Engineer: The target is a TfoX/Sxy family protein from Pseudomonadota, possibly a single domain of it: MRSALASRKGIVEKKMFGGYCWMLNGNMLCGVEVGRFMFRVGPTLEPAALARPGASPMDITGRPMRGFVWVSAPNALGADLDRWIDLASEYVGALPSK

The starting antibody Fv, with heavy (HC) and light (LC) chains each numbered sequentially, is: VH: EVQLQQSGPELVKPGASVKMSCKASGYTFTNHFMHWVKQKPGQGLEWIGYISILLDRIKYNEKFKGKATLTSDKSSSTAYMELSSLTSEDSAVYYCARLSLESYWGQGTLVTVSA VL: DIVMTQSPATLSVTPGDRVSLSCRASQSIVILLHWYRQKSHESPRLLIKYATTLASGIPSRFSGSGSGSDFTLSINSVEPEDVGVYYCQNDWSSLRTFGSGTKLEIK

In silico complex, binder last:
């Protein structure tokens, strides 16, 4: 993921607890931690995203994270990674810059 | 408003190459994939591949590897497809498309391969 | 590769008829299936996304159903403007395969 997003205009990498996170124009786009990826697909696309292989709802400390999904690492490699970043970029790219 | 404006029709000879364009407007070009689709006259839709400007990645349908070459130019917000070693089987309308939450299609580029 | 099989190839109907178009995937794609209509000399237009969700600006006479490998597009009262070819498209993998199409004609 890092090499795929490196040097992209508006992309900023941040170290997060347990992994890394990438911001597009100040909004969280995606992240990685051991064994899984996180993608911000937005609330409208979330139900459809959860239908994809290895996707599950994101819940942090018992709090649902609407519009975010976990994807198991085997299901987010190669062209599957491309597809997940495409989905997240469509939602996050439309958000106001921070 | 999202618009995909494709280059005009091409009449070419067998064995030649052709390069067509798809100019995007109304969205941030680098944040989305550009897909290409072939449609022979009176026939269905056939996916050629995509180019991701954000990821610097290209994926081809195996049928089109060696036939189609996808490129882009970020400064002009334009995607390109080149078809090589043209035969009559390459005569078709070729669409560019953004296939995401909402579907946006170019108007198509007609390629006619004639001796 | 996921093969999308559509039937029938052609459907001739009278305005006001209820029609159903079939699409079958060669493996389960859950709900990752989209429907398009292409009118003569036009680009395809998205009708239904994710098997059942109506796309923006599409009339409510269109509906989608199914999951797994068997999907149906229904038009509950066909109008003359619905003439065209209907395609299903898999969205399970990065390889976007289309069905062969169902041509809808008015008698």
């Amino acid at each position: 993921m890092r090499s795929a997003l490196a040097s992209r205009k508006g992309i900023v990498e941040k170290k997060m607890f347990g992994g890394y996170c990438w911001m597009l124009n100040g909004n969280m786009l995606c992240g990685v931690e051991v064994g899984r990826f996180m993608f911000r697909v937005g609330p409208t696309l979330e139900p459809a995203a959860l239908a994809r292989p290895g996707a599950s709802p994101m819940d942090i400390t018992g709090r649902p994270m609407r519009g975010f999904v976990w994807v198991s690492a085997p299901n987010a490699l190669g062209a599957d990674l491309d597809r997940w970043i495409d989905l997240a970029s469509e939602y996050v790219g439309a958000l106001p810059s921070k | 408003e999202v618009q995909l404006q494709q280059s005009g029709p091409e009449l070419v000879k067998p064995g030649a190459s052709v390069k067509m364009s798809c100019k995007a407007s109304g969205y941030t070009f680098t944040n989305h994939f550009m897909h290409w689709v072939k449609q022979k006259p009176g026939q269905g839709l056939e996916w050629i591949g995509y180019i991701s400007i954000l990821l610097d990645r290209i994926k081809y349908n195996e049928k089109f590897k060696g036939k189609a070459t996808l490129t882009s130019d970020k400064s002009s917000s334009t995607a390109y497809m080149e078809l090589s070693s043209l035969t009559s089987e390459d005569s078709a309308v070729y669409y560019c498309a953004r296939l995401s939450l909402e579907s946006y299609w170019g108007q198509g580029t007609l390629v006619t391969v004639s001796a | 590769d996921i093969v999308m099989t559509q039937s029938p190839a052609t459907l001739s109907v009278t305005p006001g008829d209820r029609v159903s178009l079939s699409c079958r995937a060669s493996q389960s794609i859950v709900i990752l299936l989209h429907w398009y209509r292409q009118k003569s000399h036009e680009s395809p237009r998205l009708l239904i996304k994710y098997a059942t969700t109506l796309a923006s600006g599409i009339p409510s006479r269109f509906s989608g159903s199914g999951s797994g490998s068997d999907f149906t597009l229904s038009i509950n009262s066909v109008e003359p403007e619905d003439v065209g070819v209907y395609y299903c498209q898999n969205d399970w993998s990065s390889l976007r395969t289309f069905g062969s199409g169902t041509k809808l004609e008015i008698k």

Analyst: All structures and effects on binding here are computed, not measured.

Engineer: What does HC L55F + HC D56G do?

Analyst: Predicted binding is sharply reduced, and no reliable pose emerges. In the starting design, HC Leu55 rests against the target's Ala4, Asp82 and Ile85, while HC Asp56 forms a salt bridge with its Arg8. Glycine cannot supply that charge and loosens the loop, but either change could be responsible.

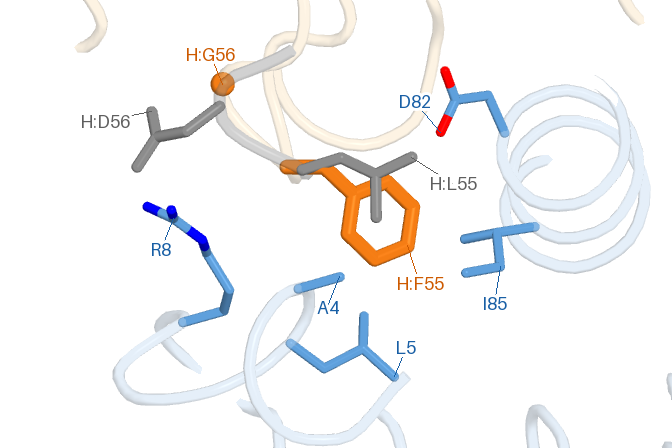
HC L55F + HC D56G laid onto the earlier pose near target Ala4, Arg8 and Ile85, with old side chains gray, new ones orange and target residues blue. Here and below, any dashes link polar atoms that lie close in one sampled model; the text goes by what most predictions agree on, which may be fewer bonds.

Engineer: And HC L101E + LC I31F?

Analyst: Predicted binding is essentially unchanged, so we keep the starting design. HC Leu101 contacts target Leu45 and Glu90, whereas glutamate finds no lasting partner, perhaps repelled by Glu90. LC position 31 moves from target Ala51 to Pro47 and Ala48, and other LC residues also reach Ala48, which may offset the loss.

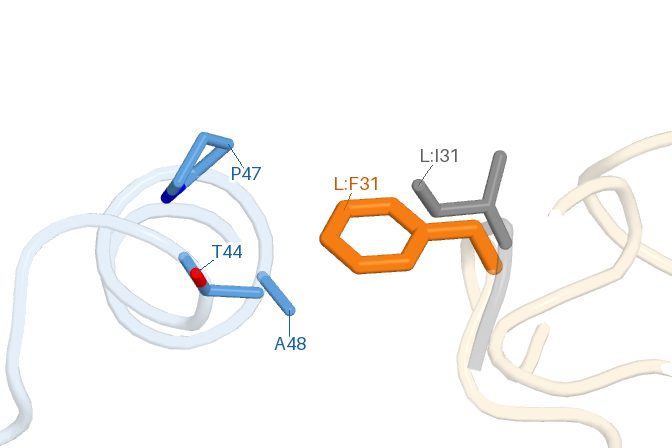
LC I31F near target Thr44, Pro47 and Ala48, with the old binder laid onto the new pose.

Engineer: What about HC L54F + HC L55F + HC S100L?

Analyst: This variant shows greatly reduced predicted binding and cannot be placed with confidence. Originally, the HC Leu54 backbone hydrogen-bonds to target Arg8, and HC Ser100 to target Glu90. Adjacent phenylalanines might crowd CDR-H2, though no single change is isolated.

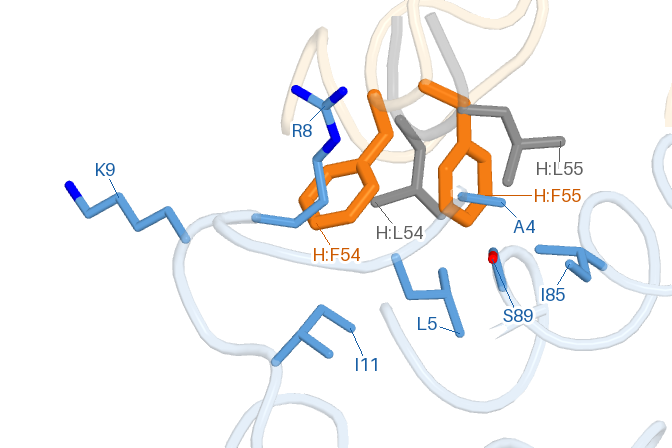
HC L54F + HC L55F laid onto the earlier pose near target Ala4, Arg8 and Ile85.

Engineer: How does HC Y50N + HC L54F fare?

Analyst: Predicted binding is reduced. HC Phe54 reaches target Ile11, Leu24 and Ser89, a mostly greasy patch suited to a ring. However, HC Tyr50 lies against target Asp82 and hydrogen-bonds to it, and the shorter asparagine does neither. That loss, along with the HC Ser100 bond to Glu90, may outweigh the new packing.

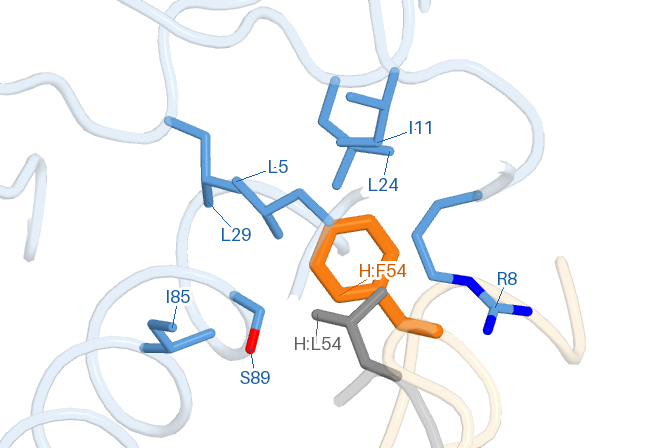
HC L54F among target Ile11, Leu24 and Ser89.

Engineer: What happens with HC L55A + LC D91Y?

Analyst: The prediction is for much reduced binding, with no dependable pose. Alanine offers less hydrophobic surface than HC Leu55, and tyrosine cannot replace the salt bridges from LC Asp91 to target Arg52 and Arg83. Both are plausible costs.

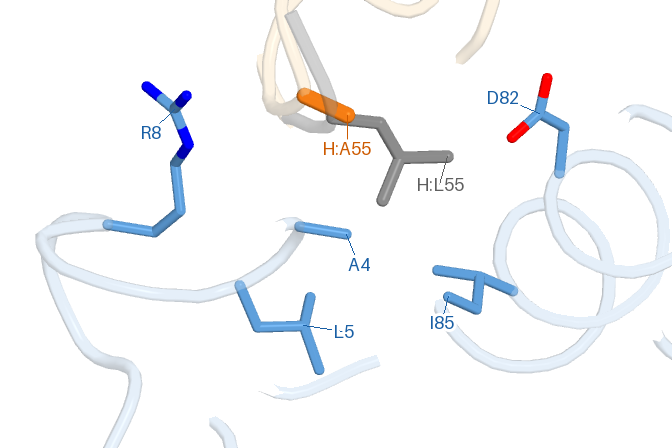
HC L55A laid onto the earlier pose near target Ala4, Asp82 and Ile85.

Engineer: Next is HC F33L + LC V30T.

Analyst: Predicted binding is improved, and this becomes the working design. HC Phe33 lies against target Asp82 and Asp86; the smaller leucine stays on Asp86 and adds a backbone hydrogen bond to it. LC Thr30 is shaped like valine, but its hydroxyl turns simple contact with target Ala51 into a hydrogen bond to that residue's backbone. HC Arg57 also gains a bond to the target's Gly78 backbone. The changes share the credit.

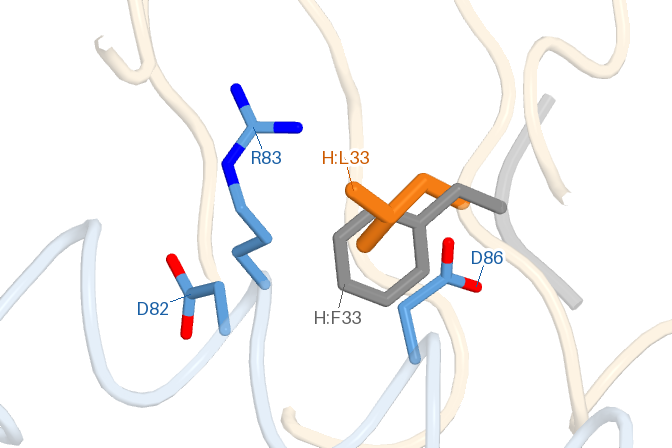
HC F33L beside target Asp82, Arg83 and Asp86.

Engineer: From there, what does HC L54F + HC E102T give?

Analyst: It leaves predicted binding about the same, so neither change is kept. HC Phe54 retains leucine's contact with target Leu5 and adds Ile11, Leu29 and Ile85, but gives up the backbone bond to Arg8, possibly an even trade. HC position 102, in CDR-H3, only grazes target Glu90 with either side chain.

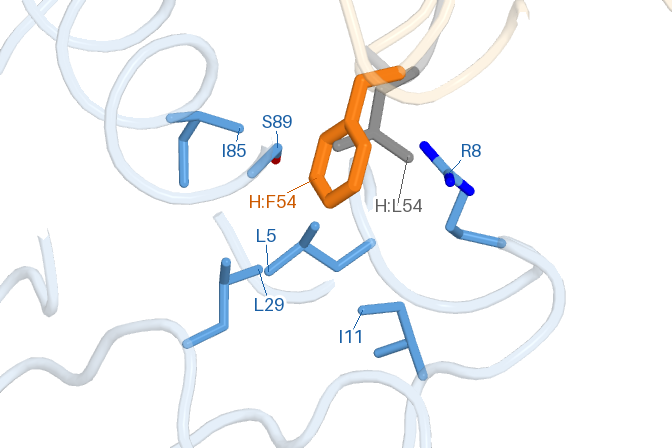
HC L54F among target Leu5, Ile11, Leu29 and Ile85.

Engineer: And HC N31L + LC T30E + LC W92P?

Analyst: These give reduced predicted binding. HC Leu31 engages target Leu24 and Ser89, which asparagine only skims. But LC Glu30 loses threonine's hydrogen bond to target Ala51, and LC Pro92 gives up tryptophan's contact with target Pro53. The LC losses seem to outweigh the HC gain.

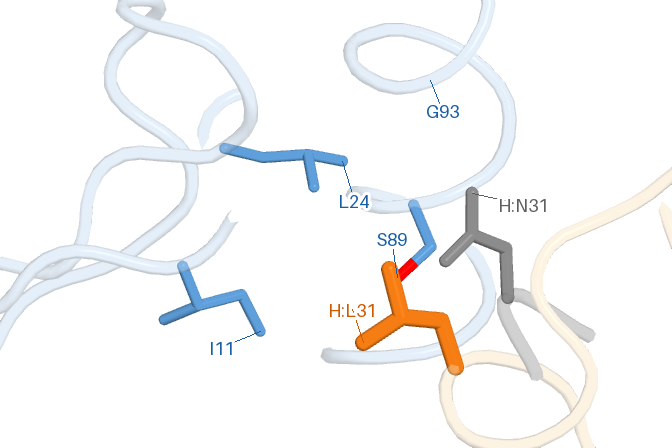
HC N31L near target Leu24 and Ser89.

Engineer: What about HC L54F + LC W92Y?

Analyst: Predicted binding is improved, and both enter the working design. HC Phe54 keeps leucine's neighbours, target Leu5 and Arg8, and extends to Leu24, Leu29, Ile85 and Ser89. LC Tyr92 preserves an aromatic face against target Pro53, and the HC Asn31 backbone gains a bond to Ser89. Filling the hydrophobic patch probably helps, but earlier variants with HC L54F show no gain, so the accompanying change seems to matter.

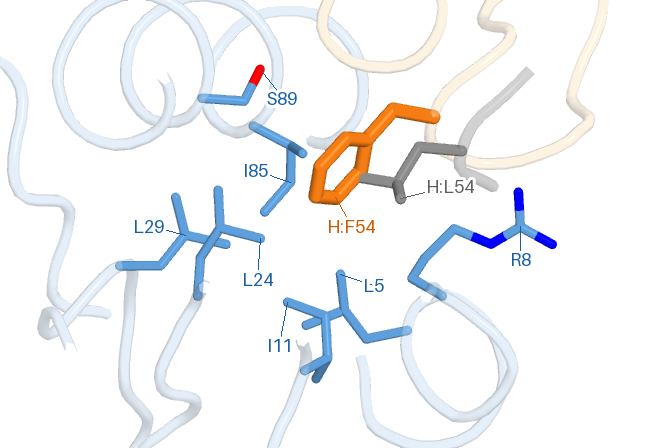
HC L54F among target Leu5, Arg8, Leu24, Leu29 and Ile85.

Engineer: How about HC F54Y + HC L55Y?

Analyst: Here predicted binding is heavily reduced. HC Tyr54 leaves the hydrophobic patch to bond with the backbone of target Ser7 and Arg8. HC Tyr55 bonds to the target's Ala4 backbone but loses Asp82 and Ile85. The HC Tyr50 bond to Asp82 and HC Leu33 bond to Asp86 also disappear. The hydroxyls may draw the loop toward polar partners at the expense of burial.

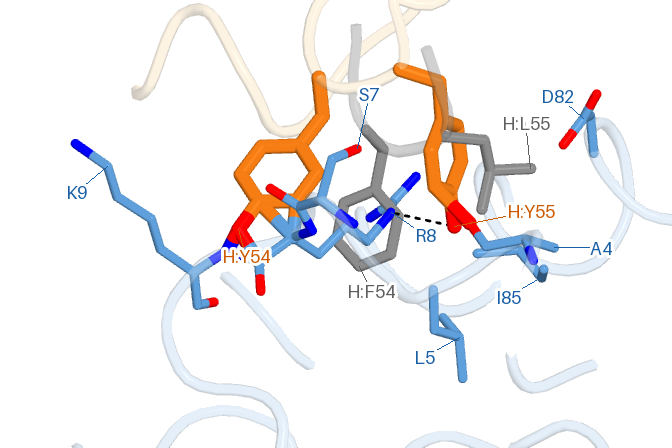
HC F54Y + HC L55Y near target Ala4, Ser7 and Arg8.

Engineer: What comes of HC L33E + LC Y50Q + LC D91Q?

Analyst: A large reduction in predicted binding, without a trustworthy pose. Glutamate at HC 33 would bring negative charge up to target Asp86. Glutamine at LC 50 removes the ring covering target Leu45 and Ala48, and at LC 91 it removes the charge paired with Arg52 and Arg83. Any of these could contribute.

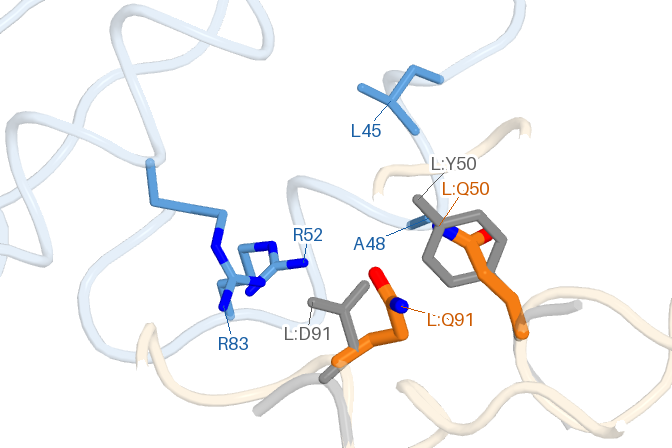
LC Y50Q + LC D91Q laid onto the earlier pose near target Leu45, Ala48, Arg52 and Arg83.

Engineer: Now consider HC S100L + HC L101F + LC R96Q.

Analyst: With these, predicted binding is improved, and the working design takes all three. HC Leu100 exchanges serine's hydrogen bond to target Glu90 for packing along Asp86, Leu87 and Glu90. HC Phe101 stays on target Leu45, though the backbone bond to Glu90 goes. LC Gln96 removes a positive charge near target Arg83, presumably easing repulsion, and HC His32 gains a bond to Asp86. The set comes out ahead even though LC Asp91 loses its salt bridge to Arg52.

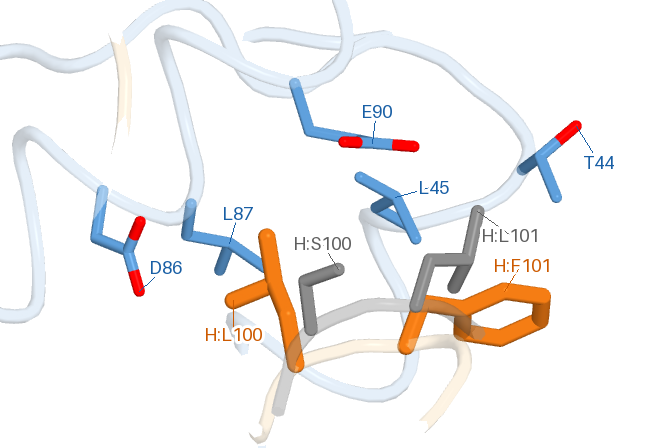
HC S100L + HC L101F beside target Leu45, Asp86, Leu87 and Glu90.

Engineer: What does HC L55F + LC S93T do on that background?

Analyst: Predicted binding is effectively unchanged, and the working design stands. HC Phe55 keeps leucine's contacts with target Ala4, Leu5, Asp82 and Ile85, adding Leu81 and a backbone bond to Arg8. Meanwhile, HC Phe54 loses Ser89 and HC Arg57 packs less against Asp82. LC position 93 just brushes target Arg83 either way. Phenylalanine evidently fits at HC 55 here, so its size alone is a poor explanation for the earlier losses.

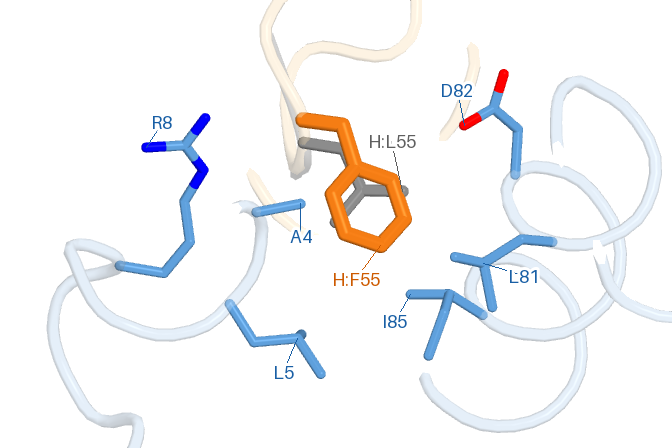
HC L55F among target Ala4, Leu5, Arg8, Leu81 and Ile85.

Engineer: And HC L55F + LC S93T + LC L95V?

Analyst: There is no appreciable change in predicted binding, so nothing carries forward. Neither leucine nor valine at LC 95 holds a contact with the target. HC Phe55 again adds target Leu81 while its neighbours give up some packing.

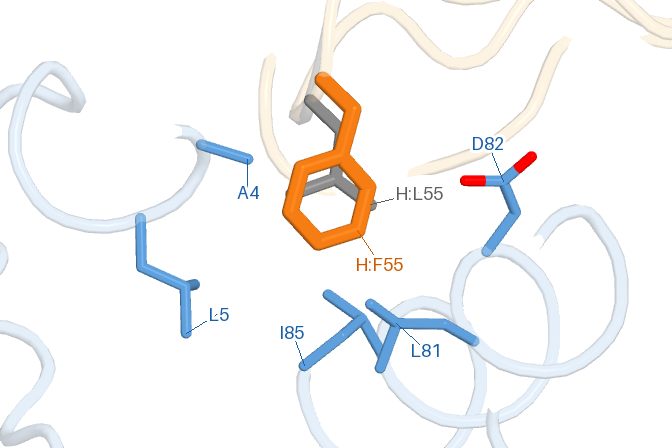
HC L55F near target Ala4, Leu81, Asp82 and Ile85.

Engineer: What about HC L55F + HC E102R + LC S93T?

Analyst: Predicted binding stays level, and the working design remains. HC Phe55 makes much the same trade. Reversing the charge at HC 102 might seem to suit target Glu90, but the arginine, replacing a glutamate with no lasting contact, only skims it and forms no salt bridge.

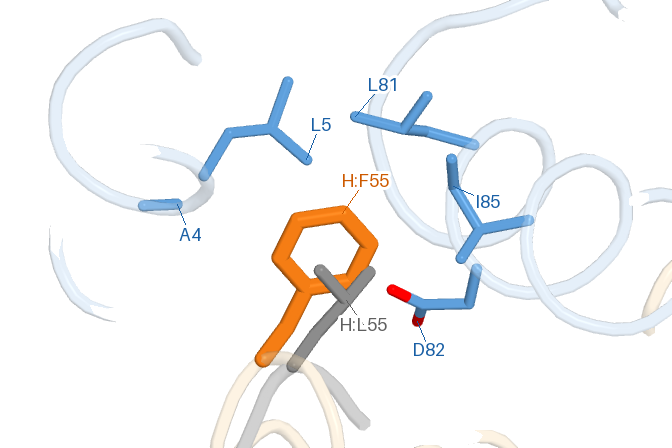
HC L55F beside target Leu5, Leu81 and Ile85.

Engineer: How does HC L33Y + LC L32W turn out?

Analyst: Predicted binding is markedly reduced, and the binder shifts on the target. HC Leu33 sits against target Asp82, Arg83 and Asp86, whereas tyrosine ends up at Glu90. LC Trp32 keeps target Arg52 and trades Ala51 for Leu45, Ala48 and Leu87, but HC His32 loses its bond to Asp86. The larger rings may not fit the original arrangement.

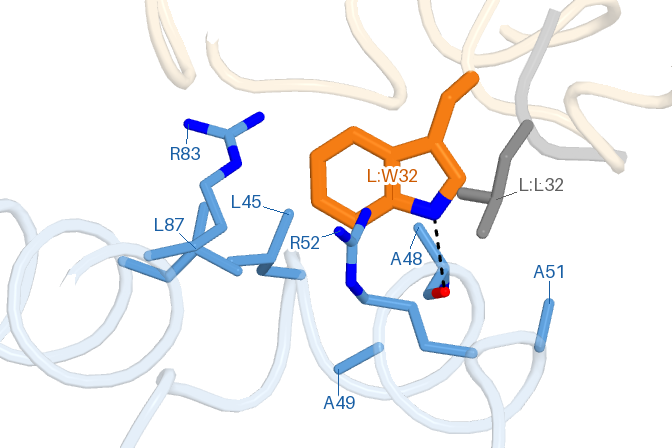
LC L32W near target Leu45, Ala48, Arg52 and Leu87.

Engineer: And HC L33Y + HC L55Q + LC S94A?

Analyst: The result is strongly reduced predicted binding and no convincing pose. Tyrosine again enlarges HC 33, glutamine puts a polar group where HC Leu55 meets target Leu5 and Ile85, and alanine trims LC Ser94 beside target Ala79. The first two seem likelier causes, though neither is isolated.

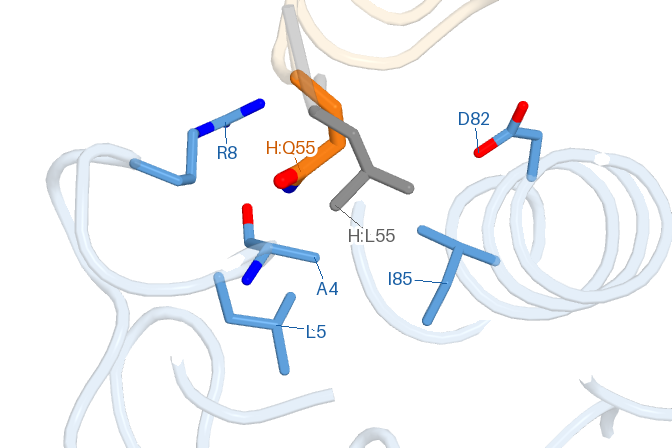
HC L55Q laid onto the earlier pose near target Ala4, Leu5 and Ile85.

Engineer: What about HC R57M + LC T30I + LC S93Y?

Analyst: Predicted binding is greatly reduced, and the placement is uncertain. Methionine cannot reproduce HC Arg57's salt bridge to target Asp82 or its bond to the Gly78 backbone. Isoleucine lacks the hydroxyl linking LC Thr30 to target Ala51, and LC Tyr93 adds bulk near target Arg83. The lost polar links may explain the drop.

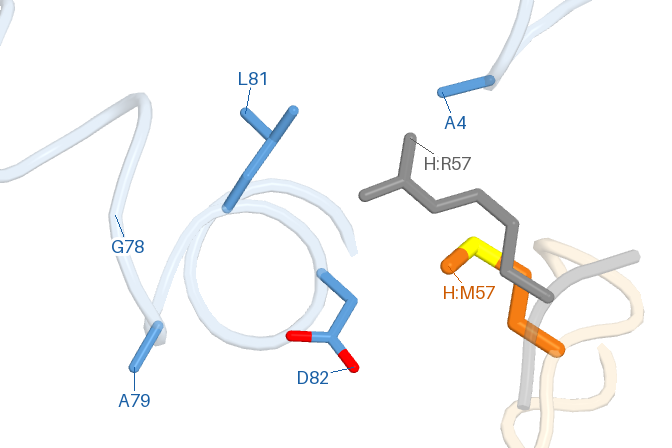
HC R57M near target Gly78, Ala79 and Asp82.

Engineer: Which design is best overall?

Analyst: The one carrying HC F33L + HC L54F + HC S100L + HC L101F + LC V30T + LC W92Y + LC R96Q. Its predicted binding is greatly improved over the start, with moderate confidence in the interface.

Its sequence is: VH: EVQLQQSGPELVKPGASVKMSCKASGYTFTNHLMHWVKQKPGQGLEWIGYISIFLDRIKYNEKFKGKATLTSDKSSSTAYMELSSLTSEDSAVYYCARLLFESYWGQGTLVTVSA VL: DIVMTQSPATLSVTPGDRVSLSCRASQSITILLHWYRQKSHESPRLLIKYATTLASGIPSRFSGSGSGSDFTLSINSVEPEDVGVYYCQNDYSSLQTFGSGTKLEIK

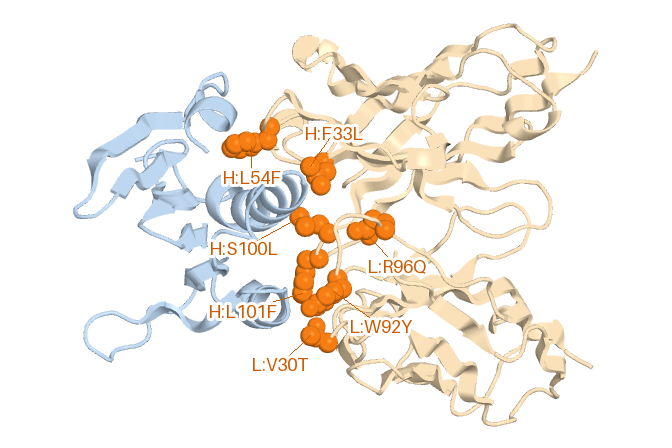
The whole final complex, with the target pale blue, the binder pale orange and side chains that differ from the start as orange spheres.

Engineer: So what does this target want from a binder?

Analyst: The predictions favor hydrophobic packing alongside well-placed polar partners. HC Phe54 fills the target patch around Leu5, Ile11, Leu24, Leu29 and Ile85, with leucine or phenylalanine beside it at HC 55. Along the target helix, Asp82 pairs with HC Tyr50 and Arg57, Arg83 with LC Asp91, Asp86 with HC His32 and Leu33, and Glu90 with HC Arg98. HC Leu100 and Phe101 cover target Leu87 and Leu45. At the other edge, LC Thr30 offers a hydroxyl to the target's Ala51 backbone, and LC Tyr92 a ring to Pro53.

The predictions discourage polar or very small side chains at HC 55, paired tyrosines at HC 54 and 55, tyrosine or glutamate at HC 33, and removing the partners of target Asp82 and Arg83. They also lean toward a neutral residue at LC 96. Since the changes come in groups, these preferences are inferences about combinations.